Designing an antibody against bovine ABR

The target is bovine active breakpoint cluster region-related protein (ABR): VKISVVTKRERSKVPYIVRQCVEEVEKRGIEEVGIYRISGVATDIQALKAVFDANNKDILLMLSDMDINAIAGTLKLYFRELPEPLLTDRLYPAFMEGIALSDPAAKENCMMHLLRSLPDPNLITFLFLLEHLKRVAEKEPVNKMSLHNLATVFGPTLLRPSEVESKAHLTSAADIWSHDVMAQVQVLLYYLQHPPISF

We start from this antibody Fv, with each chain numbered sequentially: VH: EVQLVQSGGGLVKPGGSLRLSCAASGFTFSDYYMNWVRQAPGKGLEWVSWISYSGDYTYYADSVKGRFTISRDNAKNSLYLQMNSLRAEDTAVYYCARELSLSGYYDAFDIWGQGTMVTVSS VL: DIQMTQSPSSVSASIGDRVTITCRASQSISSYLNWYQQKPGKAPKLLIYAASSLQSGVPSRFSGSGSGTYFTLTISSLQAEDFAVYFCQQYYSTPYTFGGGTKVDIK

In silico complex, binder last:
Amino acid sequence: VKISVVTKRERSKVPYIVRQCVEEVEKRGIEEVGIYRISGVATDIQALKAVFDANNKDILLMLSDMDINAIAGTLKLYFRELPEPLLTDRLYPAFMEGIALSDPAAKENCMMHLLRSLPDPNLITFLFLLEHLKRVAEKEPVNKMSLHNLATVFGPTLLRPSEVESKAHLTSAADIWSHDVMAQVQVLLYYLQHPPISF
Amino acid sequence: EVQLVQSGGGLVKPGGSLRLSCAASGFTFSDYYMNWVRQAPGKGLEWVSWISYSGDYTYYADSVKGRFTISRDNAKNSLYLQMNSLRAEDTAVYYCARELSLSGYYDAFDIWGQGTMVTVSS
Amino acid sequence: DIQMTQSPSSVSASIGDRVTITCRASQSISSYLNWYQQKPGKAPKLLIYAASSLQSGVPSRFSGSGSGTYFTLTISSLQAEDFAVYFCQQYYSTPYTFGGGTKVDIK
């Protein structure tokens, strides 16, 4: 289900699953070594996702008892399973072109314009997530998660080519992985290092 | 100076229409979500409507849904509330309000207009 | 809809007193709660956002705490300019809702 449908149905700016998972990581995962990098137990992740999908009244109890790495994994799974990536597949070529610009002023103008080209729910949710990841990185001395580590985890999760674009680049799986993944990481790293100030 | 300046209120009969305006200055209007909040004489605050920075997404209180329309014109730095089918219970001071943060993490109404009185009576 | 219940509805206090106002939500709203001050004939003024964050320009005698369903606003040493009505407001989901208000009067 698209984010725009979810936020309208929930009468909120950011999907409930995103808000709840982020809040729990803020409460008890900020100092967890390897948060977001370490995998949670797959069956716990699927179970929590199913409870969120069903809007089960037991969500809050389940969150309080669940391993924090499974909660972080549920957040990652949510973004990976979106029918359209958070930064949209339509804008994927533009993000790839923008991050490749060499002039810093031109790059900043382009990258900020691209954020404004997102649908409002996508932009709001991205900024919400970005703020959270910055706070995680601020605790790097304890949790060992740098901005680069977080960008490596979330870049490919949030920015993916369309099915058509994927086929156009298909020469081998290895080529797609190494080329696109590195660029996807750089896009998210750029925003973590140059957060939008005047939105 | 950051300001929201309101206009368009007044006295109207039940069933009538009014359009409220809110002019922004001193900040980049198109970067902010905007809200309308009302306060009946001697009463508390009631949220009325919300609009996204682009104008593409809106939410309404149930009491006004279908009768009121929030809109914005970012080229003119202006926010509007079109009020139709007005009822006596819509009598209130109406405030426009800017949200503190776009992220949805720290949302609060940090800048308010001066208020515009709307009176609905026969 | 999320109902916000404020207590007390009014309080009489002297300058220098510690005043505590409470706000209870009908369901968990995390920390998505704001506090406003309103003086007669004026628009509300933001004091506290995100339950505990002090707005720029607001004196440090104001503080907020709480999460989930129970929140407090505390004025550590009441001043003459603090006599006003105080409102909590949730922004967890629409409709955004306000508490009924707490009037702080001079004793």
């Amino acid at each position: 289900v698209k984010i725009s449908v979810v936020t309208k149905r929930e009468r909120s700016k950011v999907p409930y699953i995103v808000r709840q998972c982020v809040e729990e990581v803020e409460k008890r995962g900020i100092e967890e070594v390897g948060i977001y990098r370490i995998s949670g137990v797959a069956t716990d992740i699927q179970a929590l996702k199913a409870v969120f999908d069903a809007n089960n009244k037991d969500i809050l109890l389940m969150l309080s008892d669940m391993d924090i790495n499974a909660i972080a994994g549920t957040l990652k799974l949510y973004f990976r399973e979106l029918p359209e990536p958070l930064l949209t597949d339509r804008l994927y070529p533009a993000f790839m072109e923008g991050i490749a610009l060499s002039d810093p002023a031109a790059k900043e103008n382009c990258m900020m314009h691209l954020l404004r080209s997102l649908p409002d729910p996508n932009l709001i949710t991205f900024l919400f997530l970005l703020e959270h990841l910055k706070r995680v990185a601020e605790k790097e001395p304890v949790n060992k998660m740098s901005l680069h580590n977080l960008a490596t985890v979330f870049g490919p999760t949030l920015l993916r080519p369309s099915e058509v674009e994927s086929k156009a680049h298909l020469t081998s799986a290895a080529d797609i992985w190494s080329h696109d993944v590195m660029a996807q990481v750089q896009v998210l790293l750029y925003y973590l290092q140059h957060p939008p100030i005047s939105f | 100076e950051v300001q929201l300046v309101q206009s368009g209120g007044g006295l109207v009969k039940p069933g009538g229409s009014l359009r409220l305006s809110c002019a922004a200055s001193g900040f980049t209007f198109s970067d902010y979500y905007m809200n309308w909040v009302r306060q009946a004489p001697g009463k508390g605050l009631e949220w009325v409507s919300w609009i996204s920075y682009s104008g593409d997404y809106t939410y309404y209180a149930d009491s006004v849904k279908g009768r009121f329309t929030i809109s914005r014109d970012n080229a003119k730095n202006s926010l509007y509330l079109q009020m139709n089918s007005l009822r006596a219970e819509d009598t209130a001071v109406y405030y426009c309000a800017r949200e503190l943060s776009l992220s949805g993490y720290y949302d609060a109404f940090d800048i308010w207009g001066q208020g515009t009185m709307v009176t609905v009576s026969s | 809809d999320i109902q916000m219940t404020q207590s007390p509805s009014s309080v009489s206090a002297s300058i220098g007193d510690r005043v505590t106002i409470t706000c209870r939500a009908s369901q968990s709203i995390s920390s998505y709660l704001n506090w406003y001050q309103q003086k007669p004939g004026k628009a509300p003024k933001l004091l506290i956002y995100a339950a505990s964050s002090l707005q720029s320009g607001v004196p440090s005698r104001f503080s907020g705490s709480g999460s989930g369903t129970y929140f407090t606003l505390t004025i550590s040493s009441l001043q003459a300019e603090d006599f006003a009505v105080y409102f909590c407001q949730q922004y967890y989901s629409t409709p955004y809702t306000f508490g009924g208000g707490t009037k702080v009067d001079i004793k």

Every structure here, and every gain, loss or tie, is a computational estimate rather than a measurement.

We begin with heavy-chain W50Y/Y106S. W50 rests against target K13, while Y106 lies on target E131 and hydrogen bonds to R135. Predicted binding after these changes is greatly improved, and this variant becomes the incumbent, the design we build on. Y50 still meets K13, S106 has no lasting contact, and heavy-chain Y53 gains contacts with target D120 and I124. The smaller ring may let the neighboring loop settle closer, though we cannot credit either change alone.

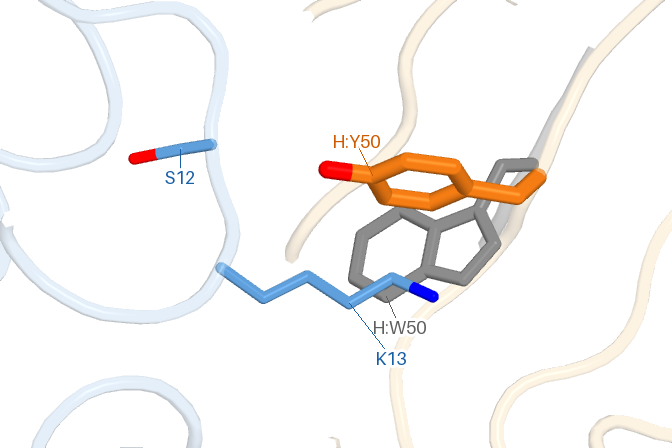
Heavy-chain W50Y beside target S12 and K13, with the old side chain gray, the new one orange and target residues blue. Dashes in these pictures mark polar contacts in a single prediction; the text counts only contacts that most of the models share.

Next is heavy-chain Y59D/S101V/S106R. Y59 grazes target K8, and neither serine has a steady partner. The binder shows parity with the incumbent in predicted affinity, so we keep the incumbent. D59 and R106 form salt bridges with target R11 and E131, and V101 meets target I124. But the pose shifts and heavy-chain Y50, Y53 and S54 each lose a contact, perhaps cancelling the gains.

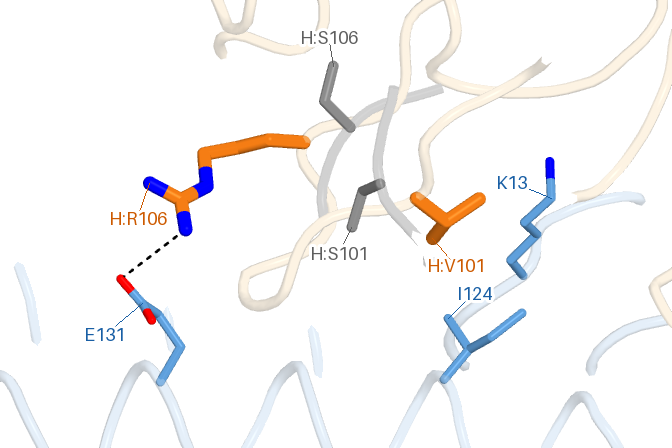
Heavy-chain S101V/S106R near target K13, I124 and E131, with the old binder overlaid on the new pose.

Now take heavy-chain S30Y, where the serine hydrogen bonds to target R116. Modelled engagement remains about steady, and the incumbent stays. The tyrosine leans on R116 instead, apparently an even trade.

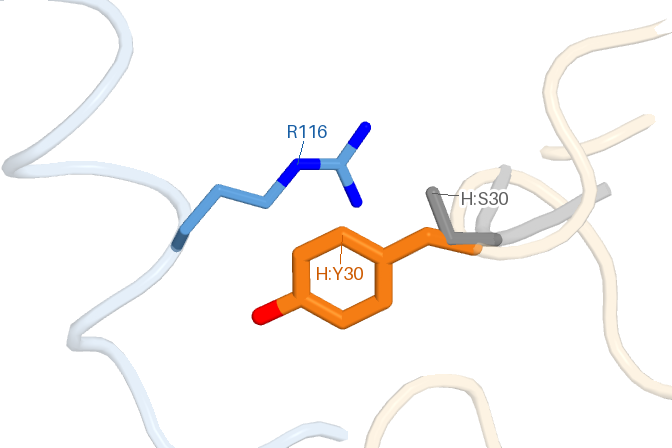
Heavy-chain S30Y beside target R116.

Heavy-chain Y50D/Y105I replaces two rings. Y50 sits against target K13, while Y105 hydrogen bonds to target E26 and R135 and lies against F128 and R135. Introduce these changes and what you get is a steep decline in predicted binding. D50 forms a salt bridge with K13, but I105 holds nothing steadily. Isoleucine has neither tyrosine's reach nor its hydroxyl, and the new charge pair probably cannot repay the loss of both rings.

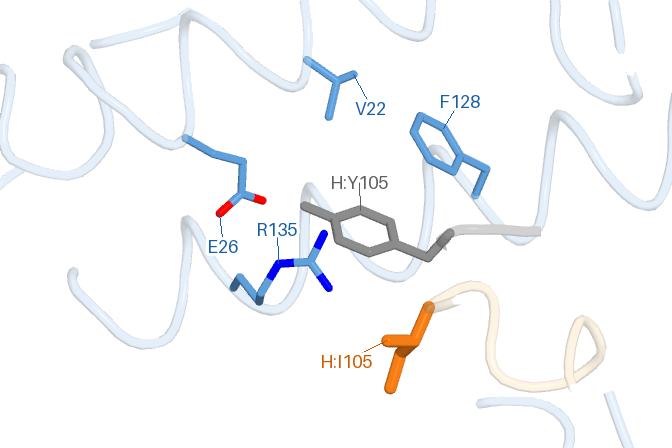
Heavy-chain Y105I with target V22, E26, F128 and R135.

Back on the incumbent, we combine heavy-chain Y59D/S101V with light-chain S30Y. The heavy-chain pair makes little contact, while light-chain S30 hydrogen bonds to target Q20 and E23. Computed binding is sharply reduced. D59 pairs with target R11, V101 finds no partner, and the new tyrosine covers Q20 and E23 without those hydrogen bonds. Covering polar groups this way may be costly, though that change is not isolated.

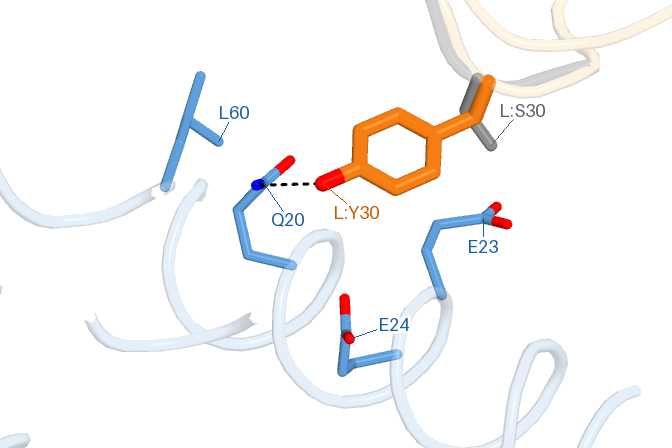
Light-chain S30Y near target Q20, E23, E24 and L60, with the old binder overlaid on the new pose.

Consider heavy-chain G104A/S106Y. G104 only brushes target I124 and F128, and S106 has no stable contact. The binder shows a gain in predicted affinity and becomes the incumbent. A104 nestles against target K13 and I124, the restored Y106 lightly touches target E131 and R135, and heavy-chain Y105 picks up target H132. The methyl group may fill a small gap, or the returning ring may steady the loop.

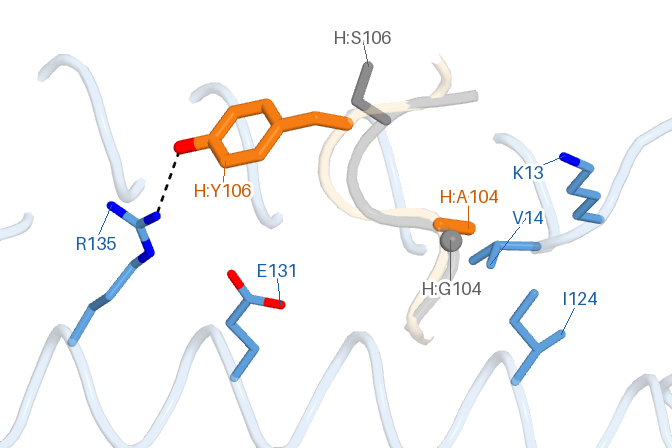
Heavy-chain G104A/S106Y with target K13, V14, I124, E131 and R135.

From there we try heavy-chain Y59D/S101V/A104G. Y59 now rests on target R11, S101 skims target E131, and A104 meets target K13 and I124. Modelled engagement likely fades, so the incumbent stays. D59 bridges to R11 and V101 reaches K13, but glycine gives up the alanine's packing, and heavy-chain S54 loses its hydrogen bonds to target D120. Those losses may outweigh the gains.

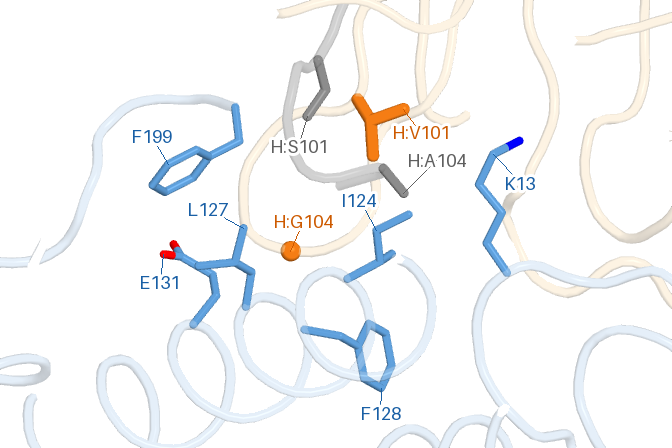
Heavy-chain S101V/A104G near target K13, I124, F128 and E131, with the old binder overlaid on the new pose.

Heavy-chain Y59D/S101V/A104N starts from the same three residues and contacts. Make these changes and you get a large decline in predicted binding. D59 again pairs with target R11, V101 meets target F199, and N104 hydrogen bonds to target R135. The pose shifts, and heavy-chain S103 lets go of target L127 and E131. Asparagine may be too large or polar for the alanine's place.

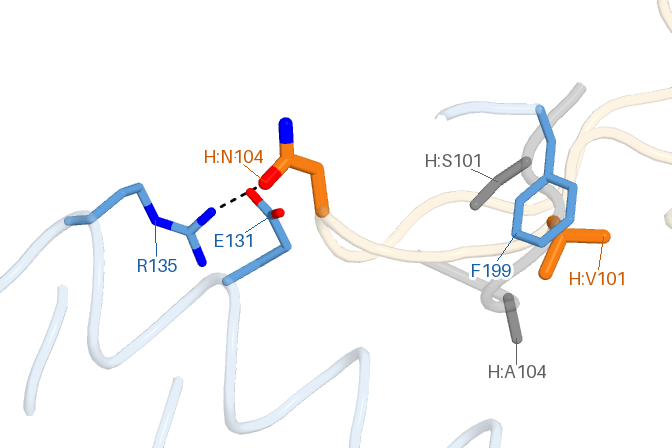
Heavy-chain S101V/A104N near target E131, R135 and F199, with the old binder overlaid on the new pose.

Now heavy-chain Y59D/A104G comes with light-chain Y96W. Y59 lies on target R11, A104 on target K13 and I124, and Y96 just grazes K13. Predicted binding is reduced. D59 makes its salt bridge, but G104 has no lasting contact and the tryptophan still only grazes K13. The bigger ring seems to offer nothing for the packing lost.

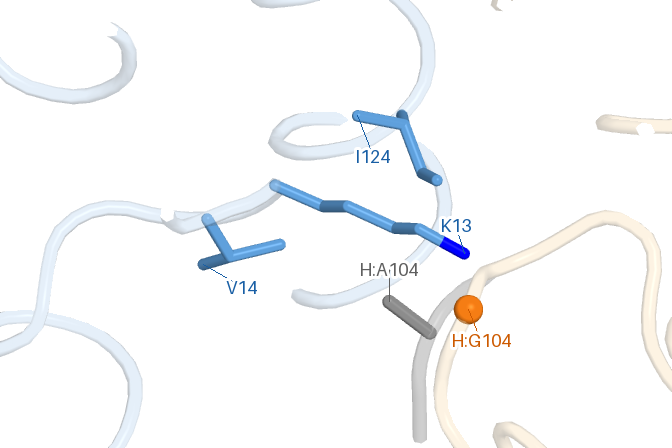
Heavy-chain A104G with target K13, V14 and I124.

What about heavy-chain Y59D/A104G alone, replacing the same residues against target R11, K13 and I124? Modelled engagement likely weakens, and the incumbent holds. D59 pairs with R11, while G104 merely brushes target F128. The salt bridge apparently falls short of what the ring and methyl supply together.

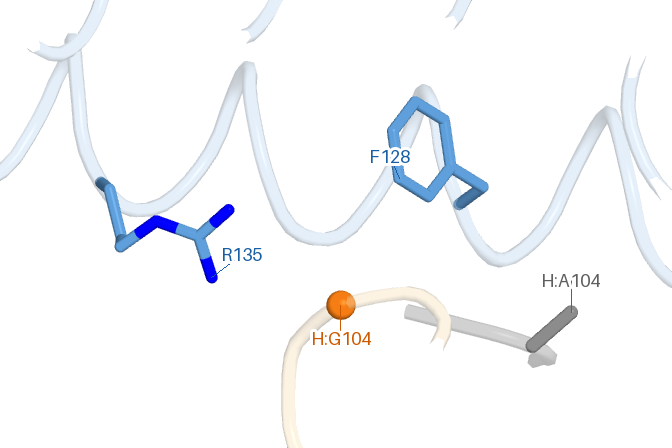
Heavy-chain A104G near target F128 and R135, with the old binder overlaid on the new pose.

We turn to heavy-chain D31S/D56S/S101T/A104G. D31 has a salt bridge with target R116, D56 and S101 skim target D120 and E131 respectively, and A104 meets target K13 and I124. This gives an improvement in predicted binding, and a new incumbent. S31 sits against target F199 and hydrogen bonds to its backbone, while heavy-chain T28 and Y53 gain contacts with target S198 and F199. The other three new residues touch little. A closer hold on the target's tail may help, as may removing negative charge near D120, but we cannot separate these effects. Alanine at 104 is evidently dispensable in this combination.

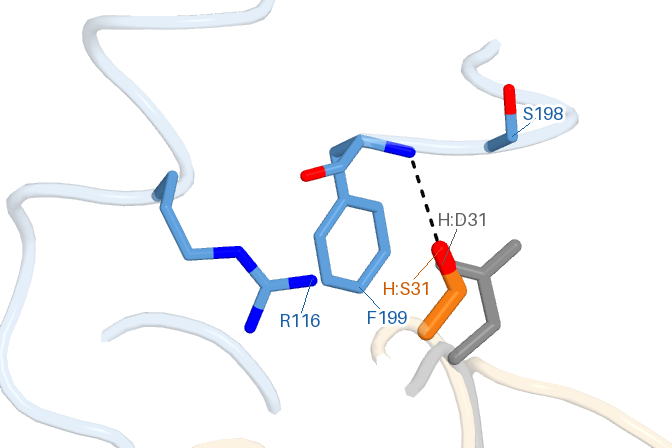
Heavy-chain D31S with target R116, S198 and F199.

In heavy-chain L102M/Y106D, we replace a leucine lying against target I197 and F199 and a tyrosine hydrogen bonded to target R135. Predicted affinity is about level with the incumbent, which stays. Methionine keeps both hydrophobic contacts, while D106 has no steady partner. New salt bridges, from heavy-chain D107 to target R19 and light-chain D1 to target R11, may compensate.

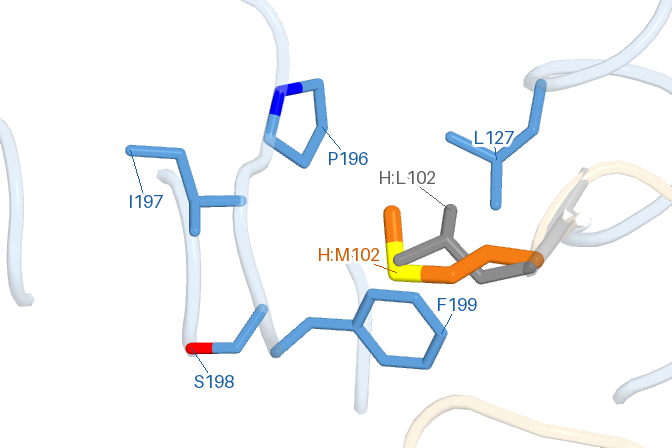
Heavy-chain L102M with target L127, P196, I197, S198 and F199.

Next we pair heavy-chain Y106Q with light-chain Y96E. Y106 hydrogen bonds to target R135, and Y96 hardly reaches target K13. Computed binding is greatly reduced. E96 forms a salt bridge with K13 and Q106 moves onto target I124, but heavy-chain L102 and S103 lose their hold on target I197, F199 and L127. Leaving that hydrophobic patch is a plausible cause.

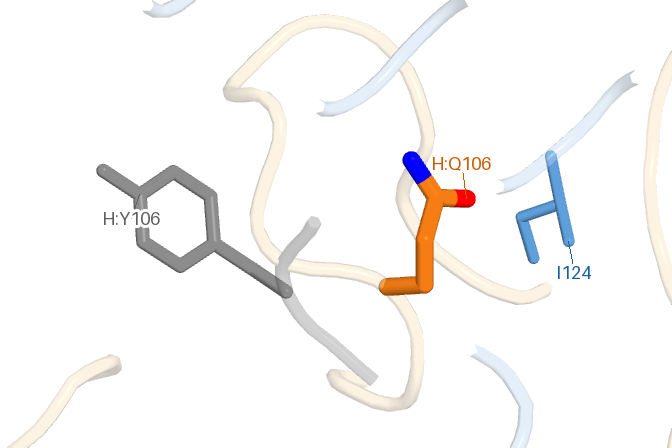
Heavy-chain Y106Q near target I124, with the old binder overlaid on the new pose.

Take heavy-chain S56D/Y59D/T101V. S56 skims target D120, Y59 rests on and hydrogen bonds to target R11, and T101 has no stable contact. The binder shows a loss in predicted affinity relative to the incumbent. D59 bridges to R11, while D56 and V101 add nothing. Heavy-chain T28 and L102 lose contact with target S198 and F199, so a looser hold on the tail may be responsible.

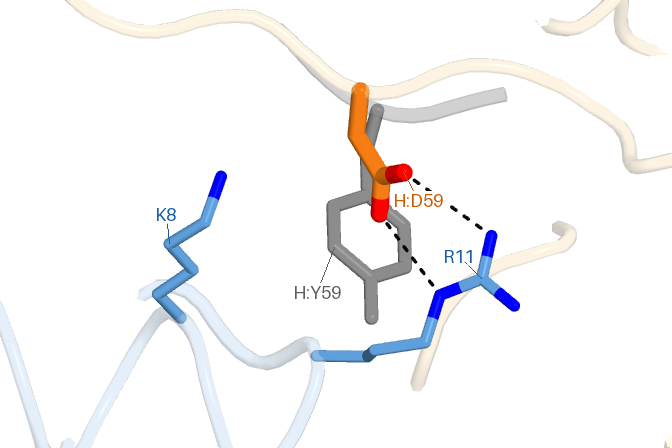
Heavy-chain Y59D with target K8 and R11.

The best design overall, predicted to bind far better than the start, carries heavy-chain D31S/W50Y/D56S/S101T: VH: EVQLVQSGGGLVKPGGSLRLSCAASGFTFSSYYMNWVRQAPGKGLEWVSYISYSGSYTYYADSVKGRFTISRDNAKNSLYLQMNSLRAEDTAVYYCARELTLSGYYDAFDIWGQGTMVTVSS VL: DIQMTQSPSSVSASIGDRVTITCRASQSISSYLNWYQQKPGKAPKLLIYAASSLQSGVPSRFSGSGSGTYFTLTISSLQAEDFAVYFCQQYYSTPYTFGGGTKVDIK

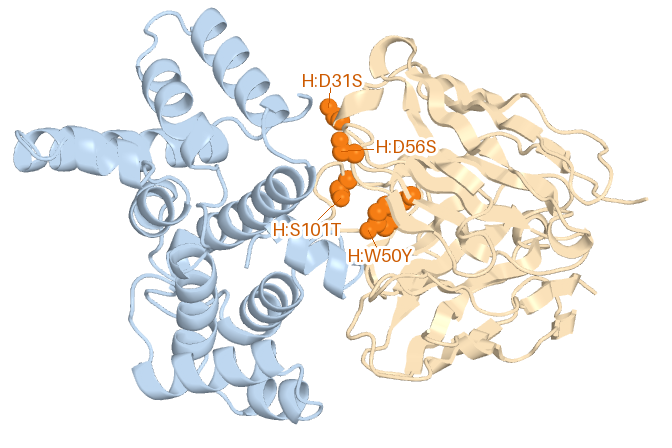
The final complex, with the target pale blue, the binder pale orange and side chains that differ from the start as orange spheres.

So what does this target want? Around target K13, the predictions favor heavy-chain tyrosines at 33 and 50, with E99 and D107 supplying negative charge. Target D120 takes hydrogen bonds from heavy-chain S52 and S54, flanked by the rings of Y53 and Y57. The target's tail suits a small polar residue at heavy-chain 31 and leucine or methionine at 102. Tyrosine is favored at heavy-chain 59, against target R11, and at 105, among target E26, F128 and R135. Light-chain S30, Y32 and Y92 offer hydrogen bonds and rings to the target helix from Y16 to E23.

The predictions lean against bulk at light-chain 30 and anything larger than alanine at heavy-chain 104, though both lessons come from combined changes. Above all, they discourage trading an interface tyrosine for a salt bridge: no variant with an acid at heavy-chain 50 or 59, or at light-chain 96, is predicted to beat its incumbent.